# A nanobody against a Gfo/Idh/MocA family protein

Let's begin with a histidine. It sat in a loop of our target, a Gfo/Idh/MocA family protein from Weissella cibaria, between an acidic loop and a pair of helices. Every structure and outcome you'll hear about was predicted; none was measured.

Here is the target: MSLNWGIIGTGTIANEMAASLLAHQQPAMAVTARDQAKLTAFAEQYQIPKTYETVADLFADETIDAVYIATPHNTHFDFIKQALAHHKHVLAEKAITVSNEEYTIVRKLAQDAGLVLLEAMTPVHMPLFKRLRELINQGSLGQIKVINTTFGSHKPYDPKNRFLNLI

And the starting nanobody: QVQLQESGGGLVQPGGSLRLSCAASGSISSIRATGWYRQAPGKQREQVATIFRSGRTRYADSVKGRFTISRDNAKNTVYLQMNSLKPEDTAVYYCNALVLDSNNDPYVSWGQGTQVTVSS

Co-folded model of the target and the binder:
């Protein structure tokens, strides 16, 4: 499955995502951020063909299938709503929203619209992403909720809400 | 405000066809996408097909090649042509629309649903 990604933000976390996409030979299609100097350098570094001055311009680009939101958390609610309004799947860094009310609104919106909204794992532990993929590939999981409960996790893993279901 | 009304459901034999209609009224220029969903008893609601404002379409794997979504802008109506129907297609079919309100905030408007029953 190939998705055209738009990246919102150029900080440390966004660099990790852009590098991962490039390493999988699927560089992001577009990027936007407030800092224009960082934006140009970021796009060159990760072979991203499009830069936009505003998030609105990136959202209006119909060639973008999914967006990765890596800006301060207080921007997430508005950016998630706008991305969903332009028919884009959303992967947002934690915290996905500032309140439970905001989260409920955007989750219901995504579910009703048939779009995926996922909260990204912290990038400090990118090896955890590889480990989760390995567990899934072993074919012994059956149901990830059961495995998390058995190993002392009180928070079951929900694979339909995780980034791995899209890759 | 966008209001949706489904029609065209009914009883049909396996292998048969039905065409569902989703007529939209109200602030229809604000619709960004219109979709068909279905829910069988005891199951979660699932996406069937979506048509975007641009005309791009998307289908669930279970219906590809059998169902076609289309739009008639003159009638403000989205259609789901369902061919080669199977008993597992039995469900209540709902249309919805992804809509922007006057503040450009998105919301989803749902129809009330129409029953499709595929039985010999």
């Amino acid at each position: 499955m190939s998705l055209n990604w738009g990246i919102i933000g150029t900080g440390t976390i966004a660099n990790e995502m852009a590098a991962s996409l490039l390493a999988h030979q699927q560089p992001a299609m577009a990027v936007t951020a407030r800092d224009q100097a960082k934006l140009t350098a970021f796009a060159e570094q990760y072979q991203i063909p499009k830069t936009y001055e505003t998030v609105a311009d990136l959202f209006a680009d119909e060639t973008i299938d999914a967006v990765y939101i890596a800006t301060p958390h207080n921007t997430h609610f508005d950016f998630i709503k706008q991305a969903l309004a332009h028919h884009k799947h959303v992967l947002a860094e934690k915290a996905i929203t500032v309140s439970n009310e905001e989260y409920t609104i955007v989750r219901k919106l995504a579910q009703d619209a048939g779009l995926v909204l996922l909260e990204a794992m912290t990038p400090v532990h990118m090896p955890l992403f590889k480990r989760l993929r390995e567990l899934i590939n072993q074919g012994s999981l059956g149901q990830i909720k059961v495995i998390n409960t058995t190993f002392g996790s009180h928070k079951p893993y929900d694979p339909k809400n995780r980034f791995l279901n899209l890759i | 405000q966008v209001q949706l009304q489904e029609s065209g459901g009914g009883l049909v034999q396996p292998g048969g066809s039905l065409r569902l209609s989703c007529a939209a009224s109200g602030s229809i220029s604000s619709i960004r996408a219109t979709g068909w969903y279905r829910q069988a008893p005891g199951k979660q609601r699932e996406q069937v097909a979506t048509i975007f404002r641009s005309g791009r379409t998307r289908y669930a794997d279970s219906v590809k090649g059998r169902f076609t979504i289309s739009r008639d802008n003159a009638k403000n109506t989205v259609y789901l042509q369902m061919n080669s129907l199977k008993p597992e297609d039995t469900a209540v079919y709902y249309c919805n629309a992804l809509v922007l309100d006057s503040n450009n905030d998105p919301y989803v408007s749902w129809g009330q649903g129409t029953q499709v029953t595929v039985s010999s």

Numbering runs sequentially along each chain, not by an antibody scheme. That histidine was His87, and the binder's Ala33, Phe52 and Leu98 initially lay against it. Each trial added mutations to the parent, meaning the best design up to then.

## CDR3 and the surface around His87

We started with the binder's tyrosine 107 to glycine, and predicted binding underperformed the parent's. Tyr107 had only grazed the target's Leu109, yet with glycine no reliable pose emerged. So faint a contact hardly explains that; perhaps the ring helped CDR3 hold its shape.

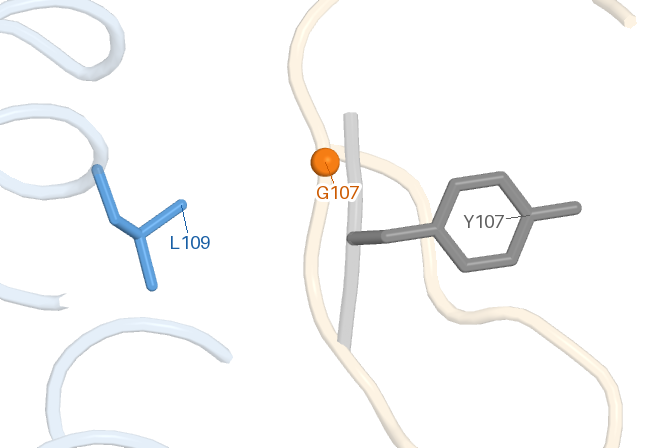
Tyrosine 107 to glycine beside the target's Leu109, with the old side chain gray, the new one orange and target residues blue. Throughout, dashed lines are the polar contacts of just the one model drawn; only those that persist from model to model count as bonds in the text.

Next came phenylalanine 52 to leucine with leucine 98 to isoleucine, and the computed verdict was strongly favorable. In CDR2, Leu52 kept the packing against the target's His87 and added Glu62. In CDR3, Ile98 kept the target's Ala85 and His87 and also reached Ala113. These branched side chains may have fitted the surface more closely, though neither can take sole credit. This became the parent.

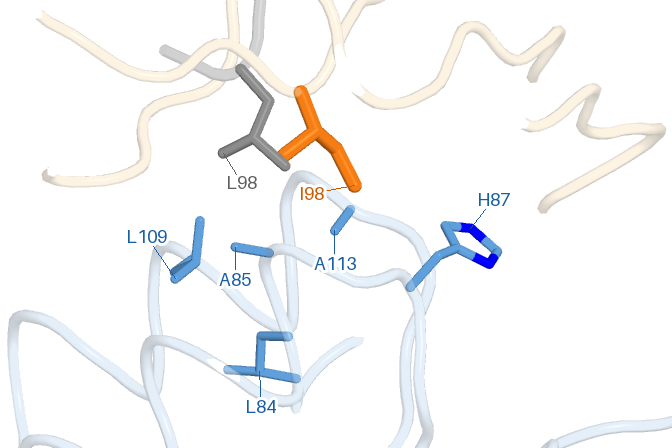
Leucine 98 to isoleucine among the target's Leu84, Ala85, His87, Leu109 and Ala113.

## The acidic loop

So here's the deal with arginine 32 to tyrosine plus serine 54 to aspartate: predicted binding was far worse. In CDR1, a hydrogen bond to the target's His86 gave way to packing. In CDR2, Ser54 had hydrogen-bonded to the target's Glu62, whereas Asp54 put a negative charge beside it, and the binder's Leu52 lost touch with that glutamate. Repulsion was a plausible culprit, but wasn't tested alone.

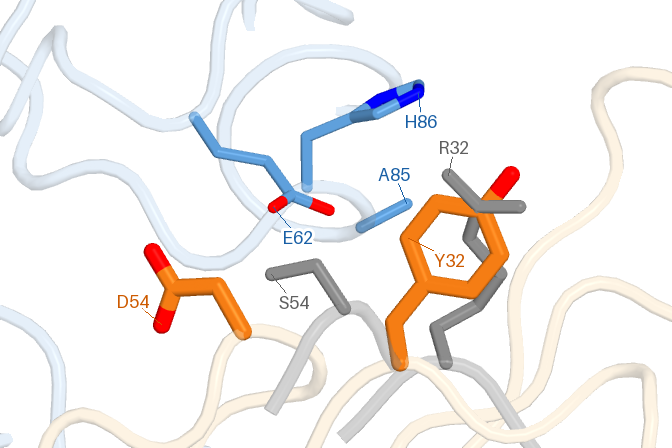
Arginine 32 to tyrosine and serine 54 to aspartate, with the target's Glu62, Ala85 and His86.

With arginine 56 to leucine, the variant was modelled to bind about as strongly as the parent, which stayed in place. This CDR2 arginine had formed a salt bridge with the target's Asp65, bonded to the Glu62 backbone and lain against Glu62 and Thr63. Leucine merely brushed Glu62, and the binder's Ile98 left His87. The contacts don't explain the tie, though exposed salt bridges often contribute little.

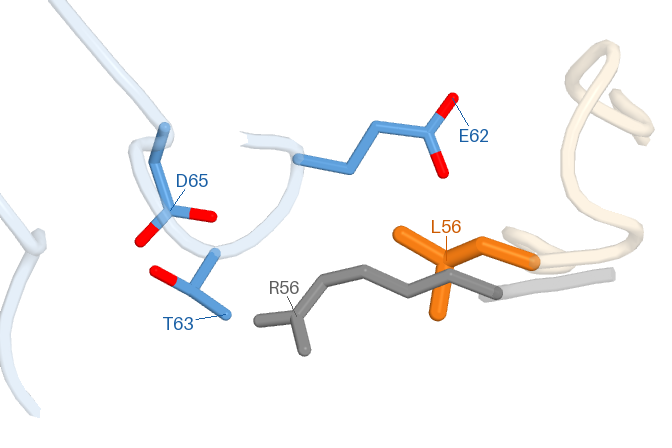
Arginine 56 to leucine near the target's Glu62, Thr63 and Asp65.

## The helical face

Asparagine 104 to tryptophan with aspartate 105 to tyrosine, both in CDR3, fell short of the parent in predicted binding. Asn104 had skimmed the target's Gln82, and Asp105 had made a salt bridge with Lys81. Both new rings only grazed that lysine. The binder's Val108 gained the target's Ala113, but that was probably poor compensation for the charge pair.

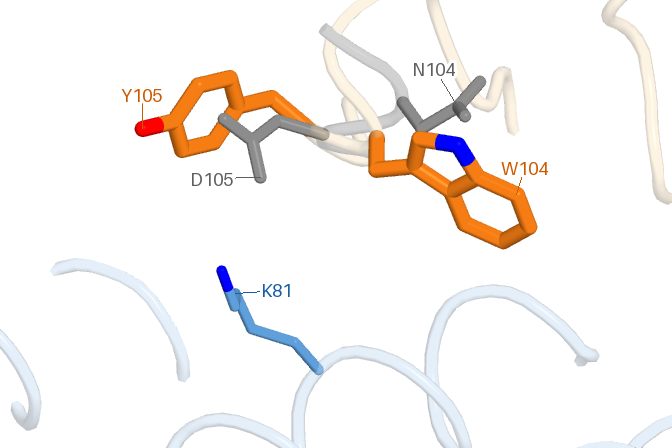
Asparagine 104 to tryptophan and aspartate 105 to tyrosine beside the target's Lys81.

For arginine 58 to glutamate with valine 108 to tryptophan, the computed call was strongly unfavorable. Arg58, in CDR2, had paired with the target's Asp65 and hydrogen-bonded to His87, while Val108 had rested on Asp112. The variant had no dependable pose. An acid facing an acid, excess bulk against a helix, or both could have been responsible.

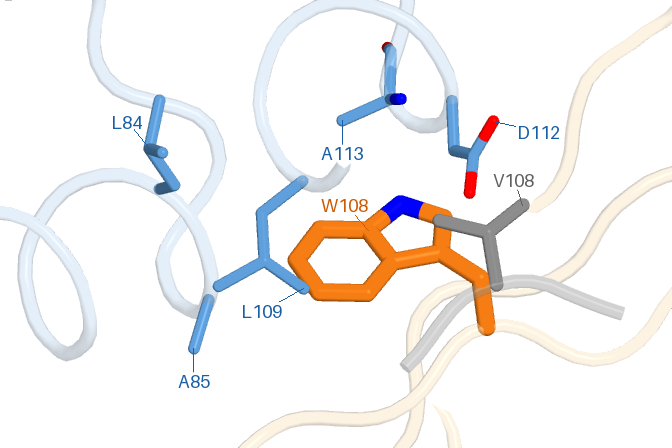
Valine 108 to tryptophan, with the target's Leu84, Ala85, Leu109, Asp112 and Ala113.

What about threonine 50 to alanine plus valine 108 to phenylalanine? It was expected to bind much worse. Ala50, in CDR2, scarcely reached the target's His87, where threonine had packed. Phe108 spread beyond Asp112 onto Leu109 and Ala113, and the binder's Gln47 bonded to the Ala113 backbone. However, the binder's Tyr37 lost Gly114 and its Ile98 lost Ala113, so the ring may have displaced its neighbors.

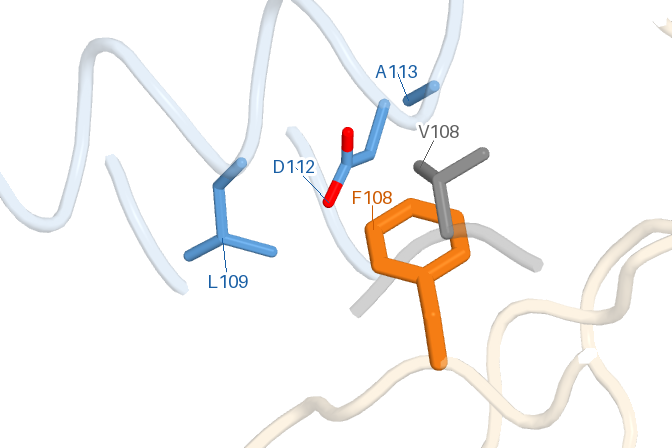
Valine 108 to phenylalanine against the target's Leu109, Asp112 and Ala113.

Arginine 32 to tyrosine returned alongside proline 106 to tyrosine, and was predicted to bind far less strongly than the parent. Tyr32 again swapped a hydrogen bond to the target's His86 for packing. Tyr106 retained proline's partners, Lys81, Ala85 and Leu109, and added Gln82, but the binder's Tyr37 lost Gly114 and its Ile98 lost His87. Proline's rigidity may have mattered to CDR3, although Tyr32 was also a suspect.

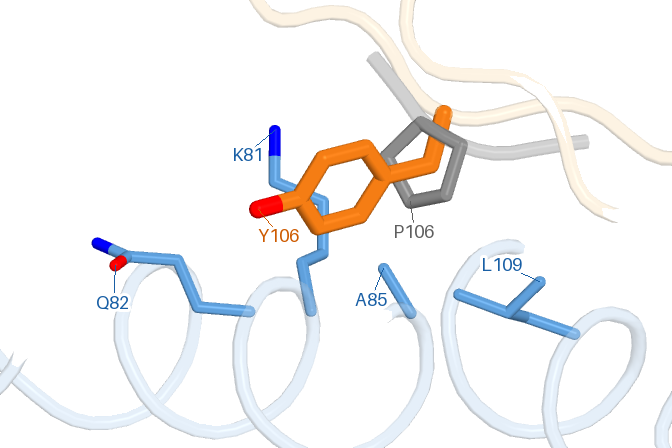
Proline 106 to tyrosine, with the target's Lys81, Gln82, Ala85 and Leu109.

## CDR2 beside Glu62

Serine 54 to glycine outperformed the parent in modelled binding and replaced it. Serine had bonded to the target's Glu62 through its side chain; glycine used its backbone. The binder's Asn104 also gained a backbone hydrogen bond to Gln82, while its Tyr37 lost Gly114. Presumably glycine's small size and flexibility let the loop settle against the glutamate.

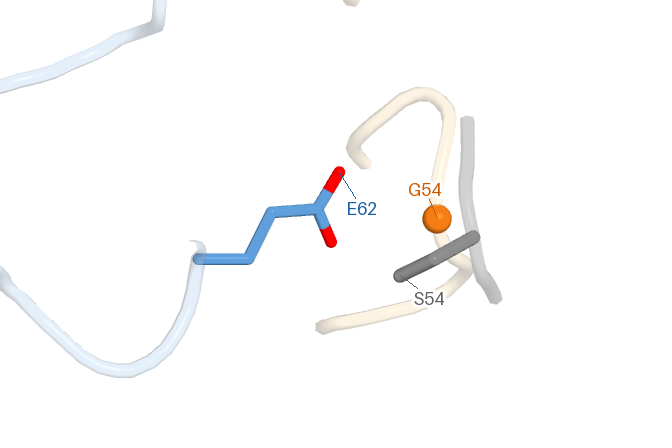
Serine 54 to glycine next to the target's Glu62.

Then came glycine 54 to arginine with valine 108 to proline, and the prediction was heavily unfavorable. Arg54 kept the backbone bond to the target's Glu62, packed against it and bonded to the Ala60 backbone. The binder's Arg53 and Arg56 gained hydrogen bonds too. Pro108 still rested on Asp112, but the binder's Ile98 lost Ala85 and its Asn104 lost Gln82. Proline may have distorted CDR3, or arginine may have strained CDR2.

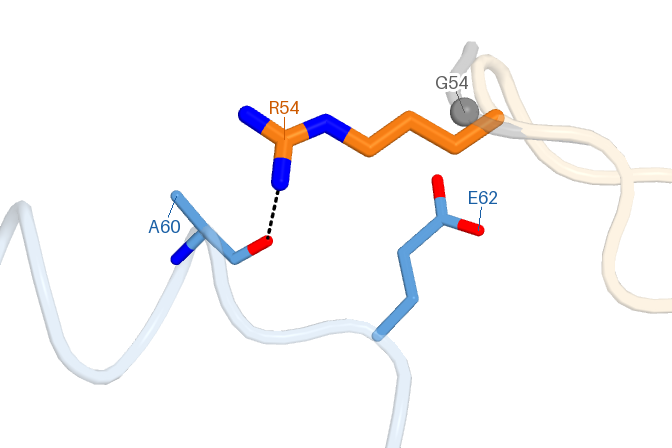
Glycine 54 to arginine, with the target's Ala60 and Glu62.

With arginine 53 to tyrosine, the story was simple: about the same predicted binding, and no new parent. Both side chains only brushed the target's Glu62, suggesting that this CDR2 position lay at the margin of the interface.

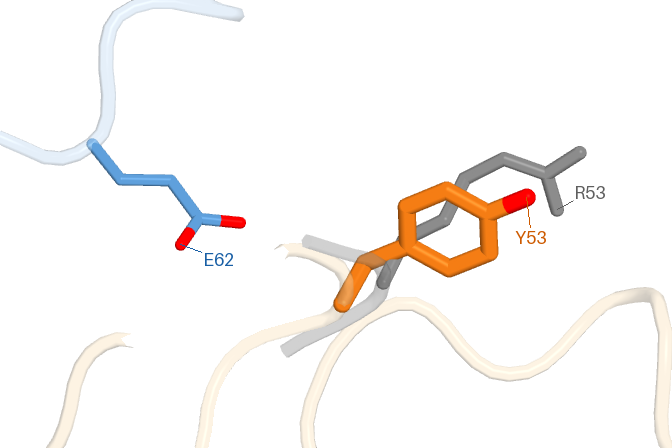
Arginine 53 to tyrosine near the target's Glu62.

Arginine 32 to methionine with arginine 56 to serine was computed to bind more strongly than the parent, and was carried forward. Arg32 had by now only skimmed the target's Ala85, whereas Met32 packed against His86. Ser56 gave up Asp65 and Thr63 but hydrogen-bonded to the Glu62 side chain. The binder's Arg58 traded its bonds with His87 for one to the Glu62 backbone, and its Asn104 lost Gln82. Flexible nonpolar packing, a short hydroxyl donor, or both may have helped.

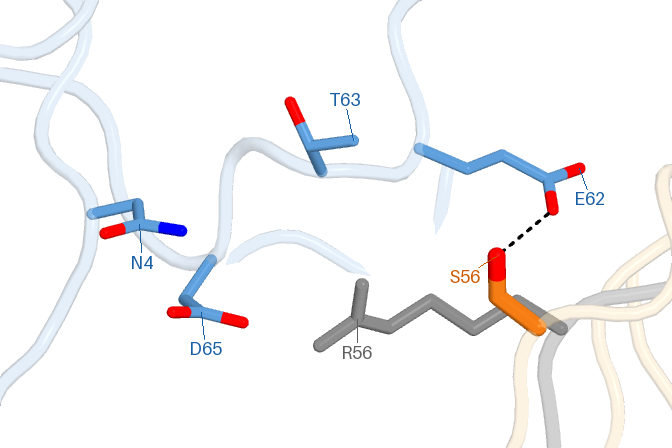
Arginine 56 to serine, with the target's Asn4, Glu62, Thr63 and Asp65.

## His87 and its flanks

Leucine 52 to phenylalanine with isoleucine 98 to leucine restored the original pair, and predicted binding trailed the parent's by a wide margin. Phe52 touched the target's Glu62 and His87, just as leucine had. Leu98 kept Ala85 but exchanged Ala113 for His87, and the binder's Tyr37 lost its packing on Ala113. That pointed to Ala113 as useful, without separating the two mutations.

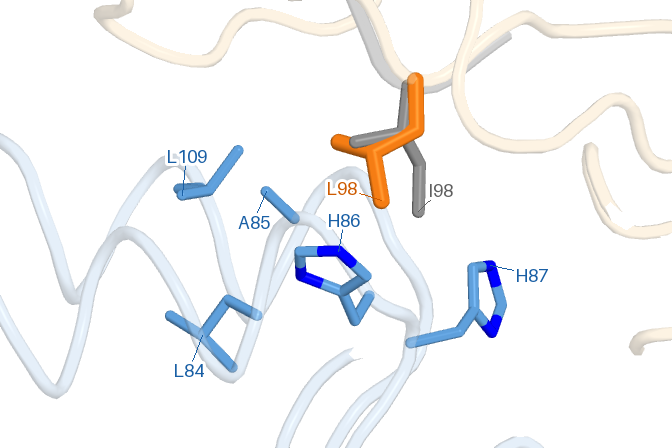
Isoleucine 98 to leucine, with the old binder laid onto the new pose and the target's Leu84, Ala85, His86, His87 and Leu109.

For threonine 50 to alanine with serine 56 to alanine, the computed call was neutral, and the parent stood. Ala50 still packed against the target's His87. Ala56 lost the hydroxyl's bond to Glu62 but kept its backbone bond and packing. Apparently neither hydroxyl was essential, which cast more suspicion on Phe108 in the earlier pairing with Ala50.

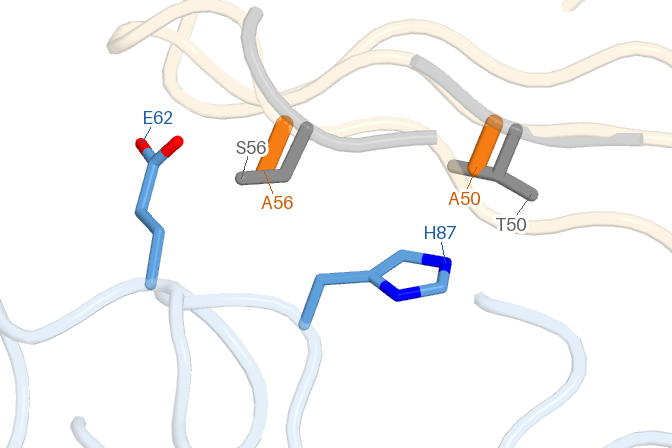
Serine 56 to alanine and threonine 50 to alanine, with the target's Glu62 and His87.

And leucine 52 to tyrosine? It was predicted to bind far worse. Tyrosine kept the target's Glu62 and His87 and added a hydrogen bond to the His87 backbone. The binder's Gln47 reached Leu141 and its Val108 reached Ala113, while its Tyr37 stopped packing on Ala113. The ring may have tilted the binder, at a cost the new contacts couldn't repay.

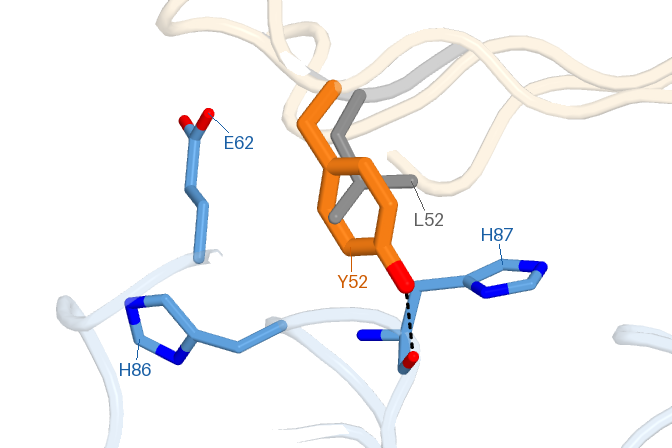
Leucine 52 to tyrosine beside the target's Glu62, His86 and His87.

Aspartate 105 to glycine with tyrosine 107 to isoleucine was modelled to bind much less strongly than the parent. Gly105 forfeited the salt bridge to the target's Lys81, and neither residue at 107 made lasting contact. Losing the charge pair, the ring's possible support of CDR3, or both could account for it.

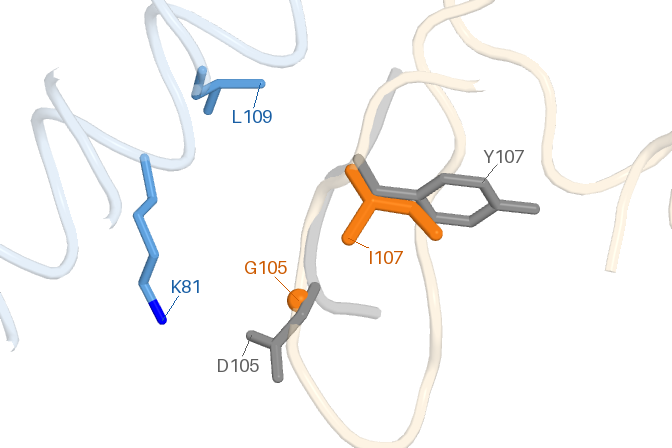
Aspartate 105 to glycine and tyrosine 107 to isoleucine, with the target's Lys81 and Leu109.

## The interface as a whole

The best design carried Met32, Leu52, Gly54, Ser56 and Ile98. It had a confidently modelled interface and was predicted to bind far better than the start.

Here is its sequence: QVQLQESGGGLVQPGGSLRLSCAASGSISSIMATGWYRQAPGKQREQVATILRGGSTRYADSVKGRFTISRDNAKNTVYLQMNSLKPEDTAVYYCNAIVLDSNNDPYVSWGQGTQVTVSS

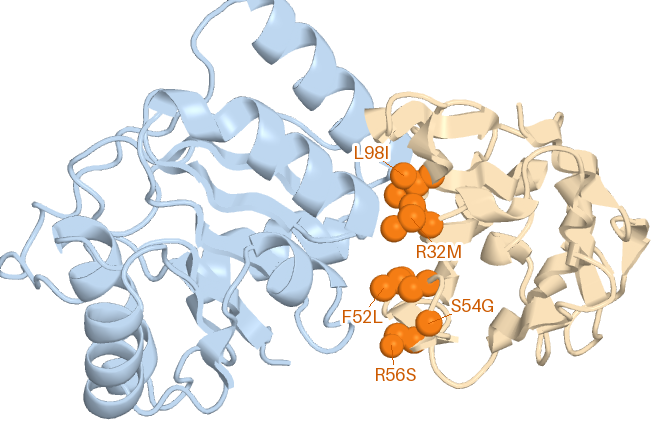
The final complex, with the target pale blue, the binder pale orange and side chains that differ from the start as orange spheres.

So what did this target want? The predictions favored aliphatic packing: the binder's Leu52 against the target's His87 and Glu62, together with Ile98 against Ala85 and Ala113. Beside Glu62, they favored glycine at 54, with an exposed backbone to make the hydrogen bond. Methionine at 32, against His86, arrived with serine at 56, though 56 was tolerant, as were 50 and 53 in the parents that tied.

They also favored keeping the binder's Asp105 opposite Lys81, Arg58 opposite Asp65, and compact Pro106 and Val108 on the helices, although all four were changed only in pairs. Tyr107 was worth keeping despite its lack of steady contact. The binder's Tyr37, Asn96 and Trp110 held the Asp112 and Ala113 region and were never varied.

Finally, the predictions argued against tyrosine at 52 and glycine at 107 and, less directly, against acids at 54 or 58, proline at 108, and aromatic rings at 32, 106 or 108. Extra contacts were no guarantee of better predicted binding when neighboring ones were lost.